# Editing a minibinder against Imm1

The target is the immunity protein Imm1 from Chitinophaga.

Target sequence: MKLSVDSWIENRNYSNDKDIKESDEAVTALQTLNGKNVTQLIVGDINGFMLIGGGPELFVVTQVVGEDKVFFNLINPGCVSDEEEITLVTGGQAGGFPKKKCVPLALAEQALTYYVKHGDRSPSLKWEE

Starting binder: SKYRQLLQQLLGAARRTSDNGPEAEELAEKVENAEDEEEQKALADELIDMIKDWFKSLEEASQ

The two are predicted to dock like this:
Amino acid sequence: MKLSVDSWIENRNYSNDKDIKESDEAVTALQTLNGKNVTQLIVGDINGFMLIGGGPELFVVTQVVGEDKVFFNLINPGCVSDEEEITLVTGGQAGGFPKKKCVPLALAEQALTYYVKHGDRSPSLKWEE
Amino acid sequence: SKYRQLLQQLLGAARRTSDNGPEAEELAEKVENAEDEEEQKALADELIDMIKDWFKSLEEASQ
């Protein structure tokens, strides 16, 4: 499985790309997201991938199924509002994300861990298509 | 729309892959101006294909 993390210097991206075999490698990379110069992680392959953006405290997690081009968002179980937005930086760009899609690090880590191990969404977490 | 947040995330990923950066920049203006859900879906599909092509190129380089 391939992992890529952005790194921005003076509006230039210096992505760090590597092969990973264990979920601990992905979780270590996720912990570097700071919502400033390190703002997006992508992990996966041609069959599908997971995008995690934001940091350091709140993240948006999106799973993309490559064949059907459908996507799922991880949902914060403590929030149901679509109308309140939180600004997150992902891919070096600030944007508004519904509060219910902004999850704490622990939930992002659980989703990422399961995805690296199984190539799918964690069934113990809440997802919205 | 749910596609607006998705498009931002996909564009961010596509811009930073070396094989798709210039092509993704051409799509960025279309993404900014897209208000129709069908157009947004089509742009998302294009960006997903670009990201899949990038994964394919990484797999081939590893062989």

Nothing here is measured: every structure and outcome is a computed prediction.

## 1. K2V + R4D + D49E + E59K

With K2V + R4D + D49E + E59K, predicted binding is weaker than for the starting design, our first running best. Binder R4 forms a salt bridge with target E85, and aspartate, with its opposite charge, finds no steady partner. That loss is the likeliest cause, since binder V2 still rests on target F71, binder E49 keeps the salt bridge to target K69, and position 59 is peripheral.

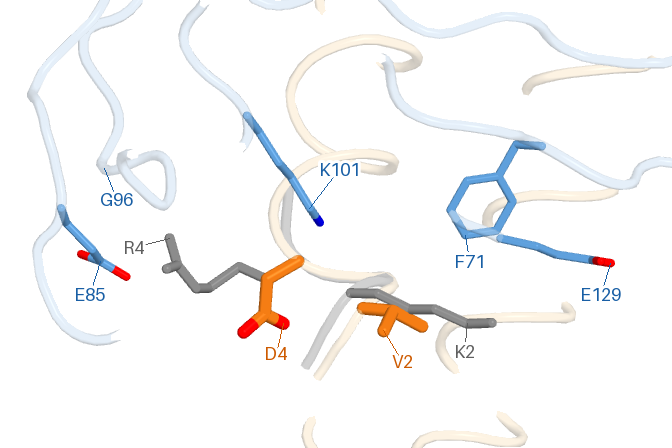
K2V and R4D near target F71 and E85, with old side chains in gray, new ones in orange and target residues in blue. These views use one predicted model apiece and draw its polar contacts as dashes; the text goes by what most predictions agree on, which may be fewer bonds.

## 2. Q9I + L10A + I51R + E59G

The calculation strongly disfavors Q9I + L10A + I51R + E59G and cannot place the mutant reliably. In the running best, binder L10 and I51 lie against target F49, and binder Q9 hydrogen-bonds to target T62. Shrinking one hydrophobic side chain and charging the other may spoil the cover over that ring, while isoleucine cannot make glutamine's side-chain bond.

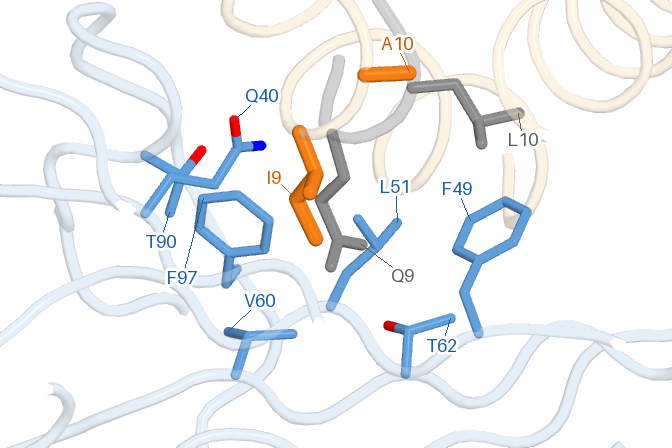
Q9I and L10A with target Q40, F49, V60 and T62.

## 3. Q5N + K52A

Q5N + K52A leaves predicted affinity about level, so neither edit is kept. Binder N5 stays on target F97, trading contact with target P98 for a hydrogen bond to the target G96 backbone. Alanine at binder position 52 gives up lysine's bond to target G66 and only grazes target I46. Either these contacts matter little or the changes cancel.

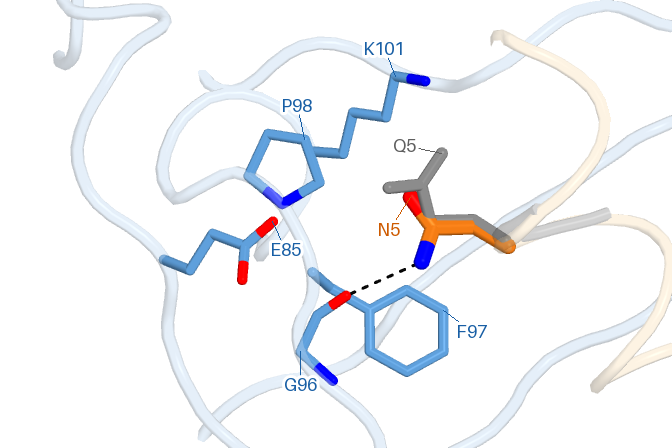
Q5N beside target G96, F97 and P98.

## 4. A13Y + W54A

Predicted affinity falls with A13Y + W54A. The large ring of binder W54 covers target S4 and I42, which alanine cannot reach. Binder Y13 now touches those same residues, but its backbone no longer bonds to target Q40. The tyrosine apparently does not make up for what is lost.

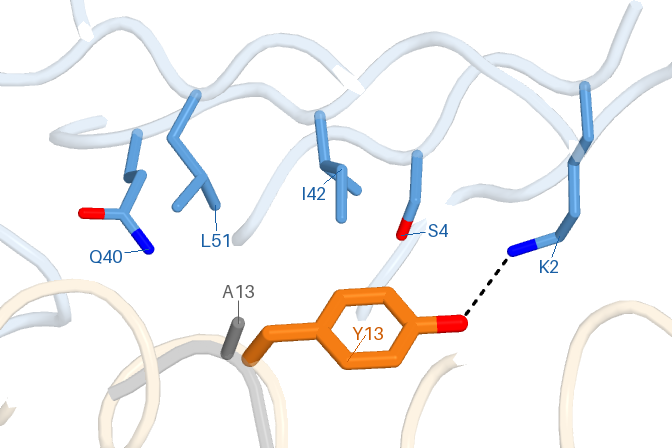
A13Y among target S4, Q40 and I42.

## 5. Y3R + K52P

Y3R + K52P is far inferior by the score. Binder Y3 leans on target F71, whereas arginine hardly meets it, and binder P52 loses touch with target I46 and G66. Alanine was tolerated at position 52, so any harm there probably comes from proline disturbing the third helix.

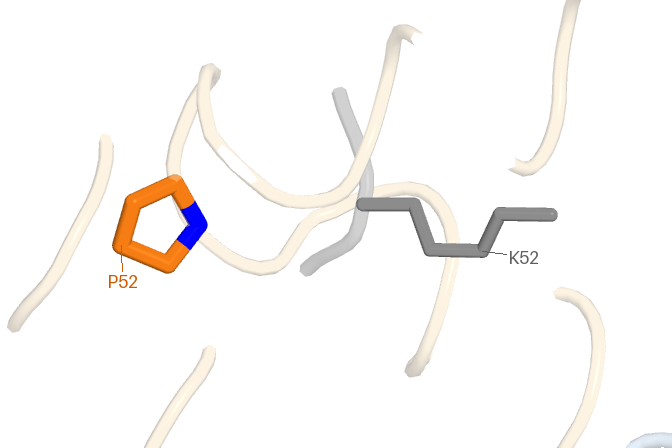
K52P, with the old binder laid onto the new pose and no target residue near enough to draw.

## 6. Y3F + Q9Y + R16Y + F55R

For Y3F + Q9Y + R16Y + F55R, predicted binding is much weaker, and no trustworthy pose emerges. Only the old contacts offer clues. Binder F55 sits against target I42 and F49, a hydrophobic setting likely to suit arginine poorly. The new tyrosines may also disrupt the hydrogen bonds made by binder Q9 and R16.

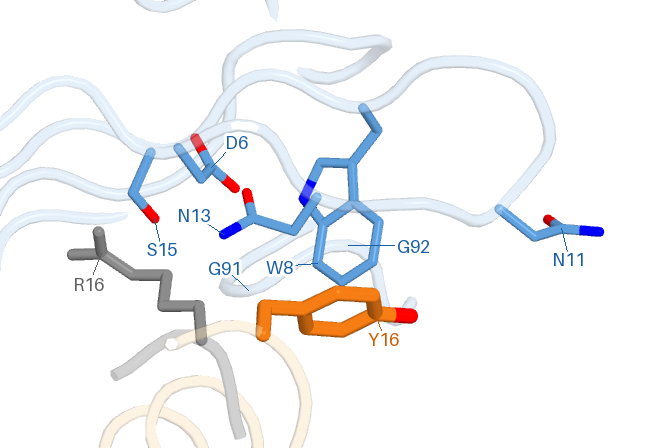
R16Y near target D6, N13 and S15, with the mutant laid onto the earlier design's pose.

## 7. R4I + R16A + I51P + F55Y

R4I + R16A + I51P + F55Y sends predicted affinity sharply down. The binder loses its salt bridge to target E85 and the side-chain hydrogen bonds of its own R16. Binder P51 still touches target F49, but may strain its helix. Binder Y55 adds a bond to the target G44 backbone, which does not rescue the combination.

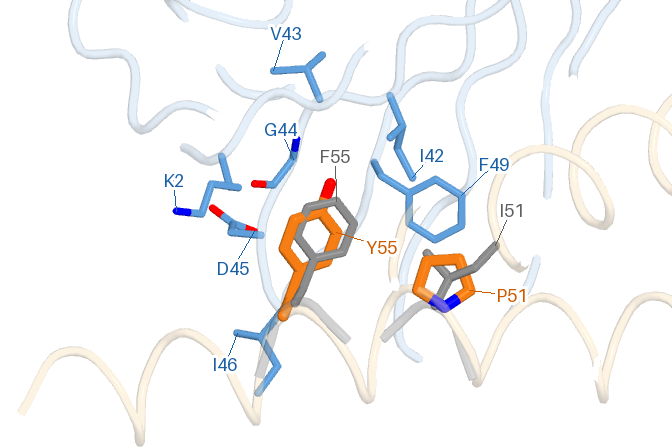
F55Y and I51P against target I42, G44 and F49.

## 8. L6Y + K52R

The calculation finds little to choose between L6Y + K52R and the running best, which remains the starting design. Binder Y6 keeps contact with target F71, reaches target T62 and hydrogen-bonds to target N73. Binder R52 shifts its hydrogen bond from the target backbone at G66 to that at I46. Extra contacts need not mean stronger predicted binding.

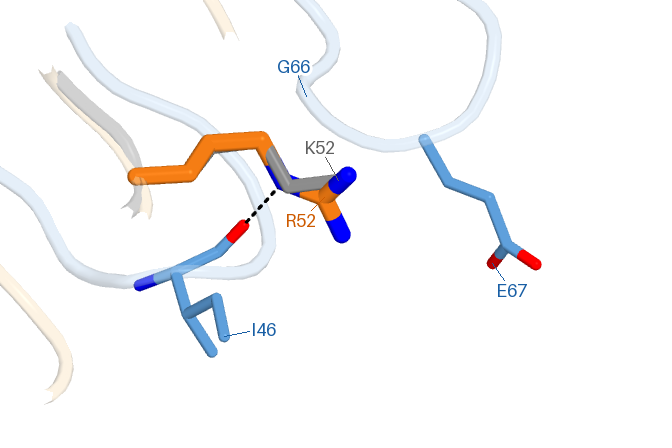
K52R beside target I46, G66 and E67.

## 9. R16Q + L58Q

Predicted affinity rises with R16Q + L58Q, and this mutant becomes the running best. Binder Q16 keeps the hydrogen bonds to target S4, drops the one to target Q40 and settles against target I42. Binder Q58 still touches target K2 and now bonds to it through its own backbone. Elsewhere, binder Q8 gains a bond to target T90. Neutral, polar side chains may suit these partly polar target strands, though neither edit can be credited alone.

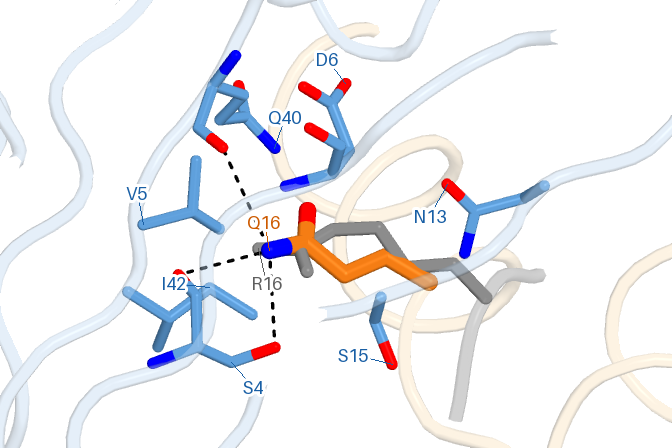
R16Q among target S4, D6, S15 and I42.

## 10. K2Q + Q8M + D45G + F55W

Against the new running best, K2Q + Q8M + D45G + F55W is heavily disfavored by the calculation. Methionine cannot reproduce binder Q8's hydrogen bonds to target T90 and Q93, and glycine at binder position 45 may loosen the helix. Binder W55 keeps the neighbors that phenylalanine had, but binder W54 leaves target S4 and the salt bridge to target E85 breaks, hinting at a wider shift.

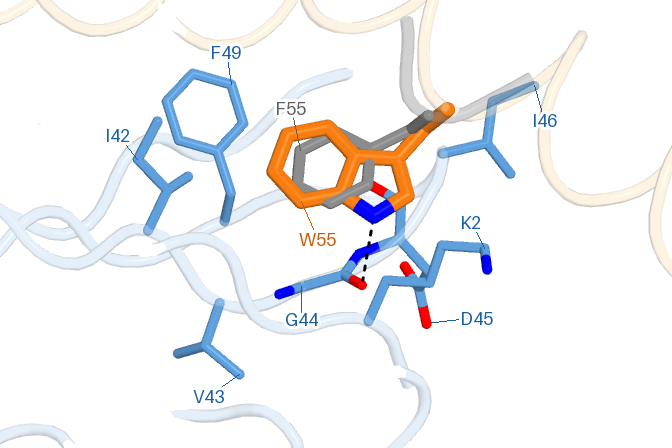
F55W with target K2, I42, I46 and F49.

## 11. G12S + R15L + D45A + F55Y

G12S + R15L + D45A + F55Y makes predicted binding far weaker. New hydrogen bonds appear, from binder S12 to target Q40 and from binder Y55 to the target backbone at K2 and G44. However, binder positions 8, 15 and 54 lose their packing against target F97, W8 and S4, respectively. The added bonds may come at the expense of overall fit.

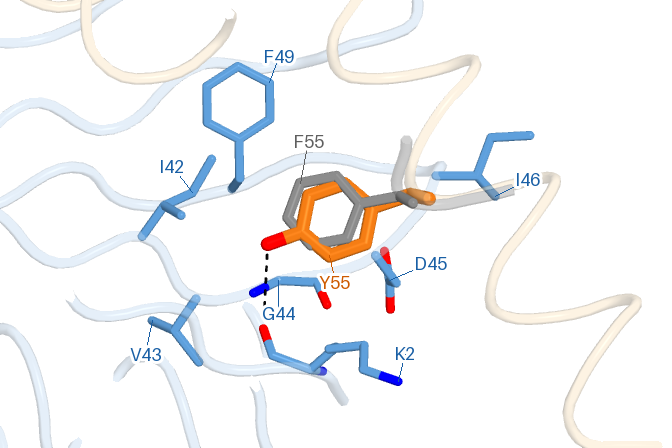
F55Y next to target K2, G44 and F49.

## 12. Q5N + Q8H + Q9M + S57R

Q5N + Q8H + Q9M + S57R is superior by the score, and all four edits enter the running best. Binder M9 gives up glutamine's bond to target T62 but adds target I52 and F97 to its contacts with L51 and V60. A flexible, nonpolar side chain plausibly suits that greasy patch.

Binder H8 lies against target T90, Q93 and F97 and bonds to the backbone of the first two. Binder N5 bonds to target G96 and K101, while binder R57 has no lasting contact. Q5N was already part of a neutral mutant, which points toward positions 8 and 9 without isolating either.

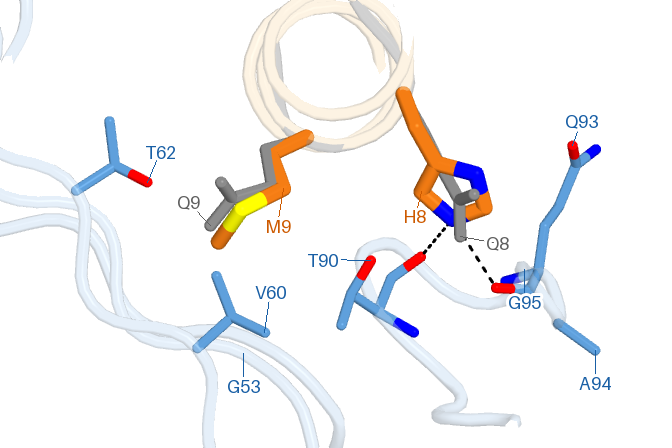
Q9M and Q8H with target V60, T62, T90 and Q93.

## 13. D45M + K56R

Predicted binding is essentially unchanged by D45M + K56R, and the running best stays. Binder M45 touches target K69 as aspartate did, and binder R56 makes firmer contact with target I46. Despite the nearby lysine, binder position 45 does not seem to need a negative charge.

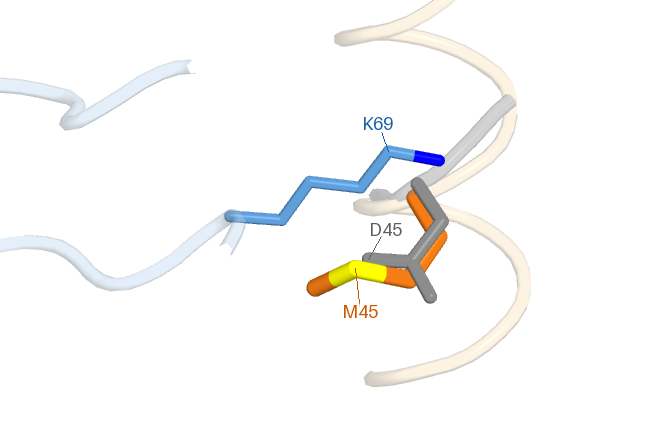
D45M beside target K69.

## 14. I48F + I51L

The calculation disfavors I48F + I51L. Binder I48 spans target F49, V64 and K69, but phenylalanine loses the first of these. Binder L51 keeps its contact with target F49, while binder K52 loses its bond to target G66. Both replacements are hydrophobic, so shape probably matters here.

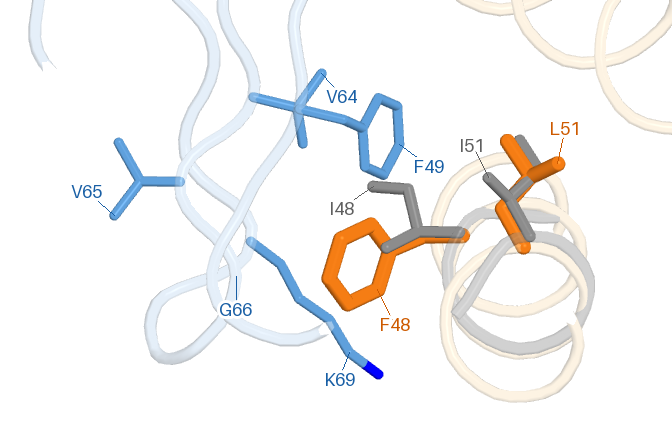
I48F and I51L facing target F49, V64 and K69.

## 15. A13R + I48L

With A13R + I48L, predicted affinity drops. Binder L48 retains all of isoleucine's partners. Binder R13 gains a hydrogen bond to target S4, but binder Q16 loses its bond to that residue's backbone, and binder L10 and R15 part from target F49 and W8. The long arginine may crowd a site where alanine fits comfortably.

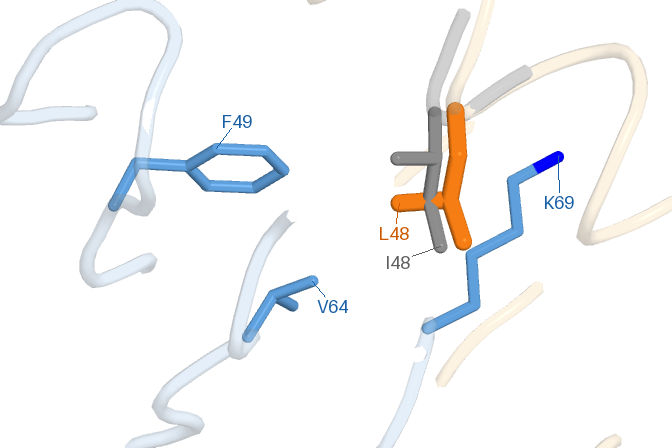
I48L against target F49, V64 and K69.

## 16. R4M + W54S

R4M + W54S gives much weaker predicted binding. Neither new residue holds a steady contact, so binder R4's links to target E85 and G96 vanish along with binder W54's cover over target K2, S4 and D17. Binder H8 also loses its bonds to the target backbone. Both edited positions have featured in earlier setbacks, suggesting that each contributes.

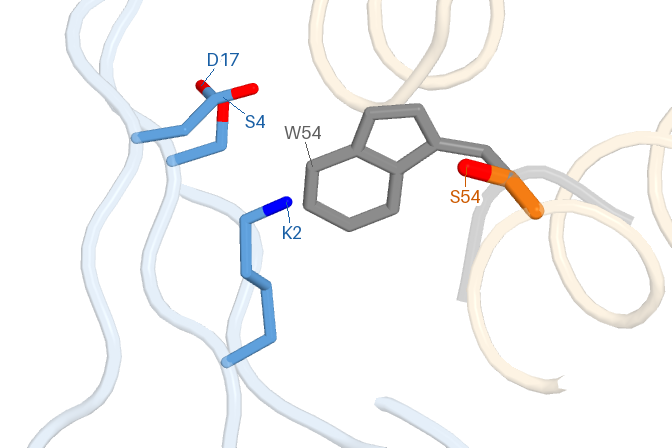
W54S with target K2, S4 and D17.

## 17. D45N + Q58M

By the score, D45N + Q58M is on a par with the running best, and it is not carried forward. Binder N45 still meets target K69, and binder M58 keeps both packing and a hydrogen bond with target K2. That bond uses the binder's backbone, which may explain why the side chain can change.

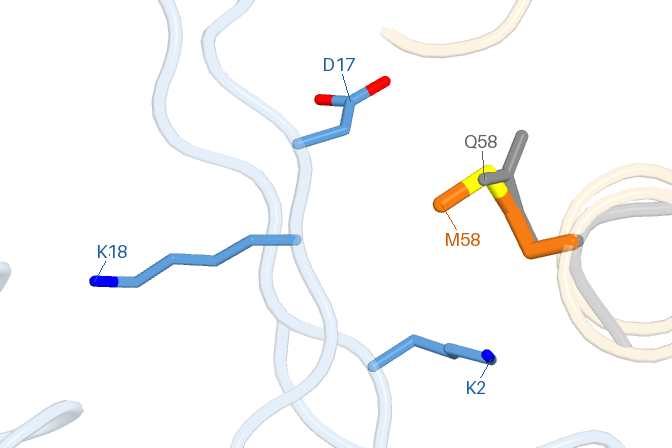
Q58M near target K2, D17 and K18.

## 18. L6K + N20H + K56R + E59Q

L6K + N20H + K56R + E59Q proves inferior by the score. Binder K6 still lies on target F71 but brings a positive charge close to target K101. Binder H20 loses asparagine's contacts with target R12 and N13. Repulsion and the lost loop contacts are both plausible causes, whereas K56R was tolerated before and position 59 only skims the target.

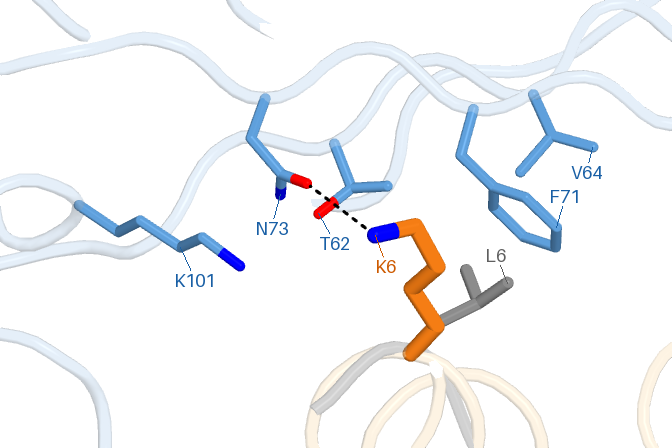
L6K with target F71, N73 and K101.

## 19. R15Y + F55L

Predicted affinity holds roughly steady with R15Y + F55L, leaving the running best in place. Binder Y15 takes over arginine's contact with target W8. Binder L55 no longer reaches target I42 or I46 but stays against target K2, G44, D45 and F49, so a smaller hydrophobic side chain appears sufficient.

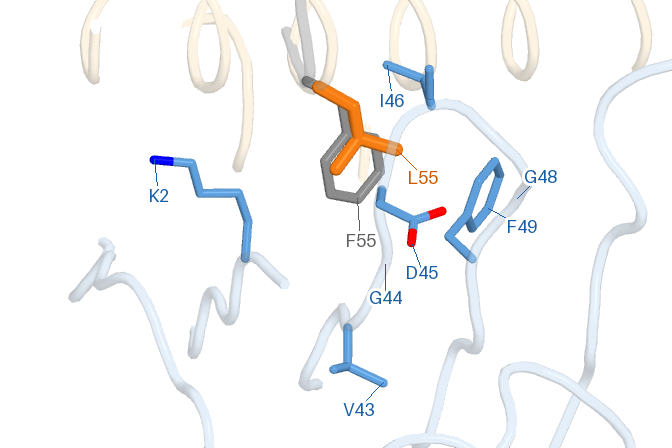
F55L among target K2, G44, D45 and F49.

## What Imm1 wants from a binder

The overall best is mutant 12, which carries Q5N + Q8H + Q9M + R16Q + S57R + L58Q and has far stronger predicted binding than the start.

Final binder: SKYRNLLHMLLGAARQTSDNGPEAEELAEKVENAEDEEEQKALADELIDMIKDWFKRQEEASQ

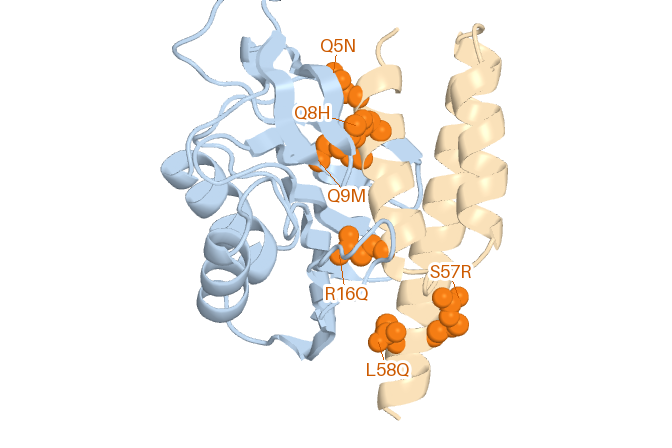
The final complex, with the target in pale blue, the binder in pale orange and side chains that differ from the start as orange spheres.

Every mutant combines edits, so preferences at single positions are inferences. Along the binder's first helix, the predictions favor arginine at 4 to pair with target E85, a hydrogen-bonding residue such as histidine at 8 for the target backbone at T90 and Q93, and flexible, nonpolar methionine at 9 for the patch around target L51, V60 and F97. They also favor a small residue at 13, glutamine at 16 to bond with target S4, and asparagine at 20 in the following loop.

On the binder's third helix, the predictions favor isoleucines at 48 and 51, which join binder L10 around target F49, and a broad tryptophan at 54. Position 55 accepts phenylalanine or leucine, while tyrosine, tryptophan and arginine appear there only in strongly disfavored mutants. Binder positions 45, 52, 56 and 58 allow more variety.

The calculation tends to disfavor proline or glycine within the third helix, charges facing target F49, lysine at binder position 6 near target K101, and the loss of binder R4 or W54. Extra hydrogen bonds alone do not reliably raise predicted affinity, and the favored designs add them while keeping the main packing and the salt bridges intact.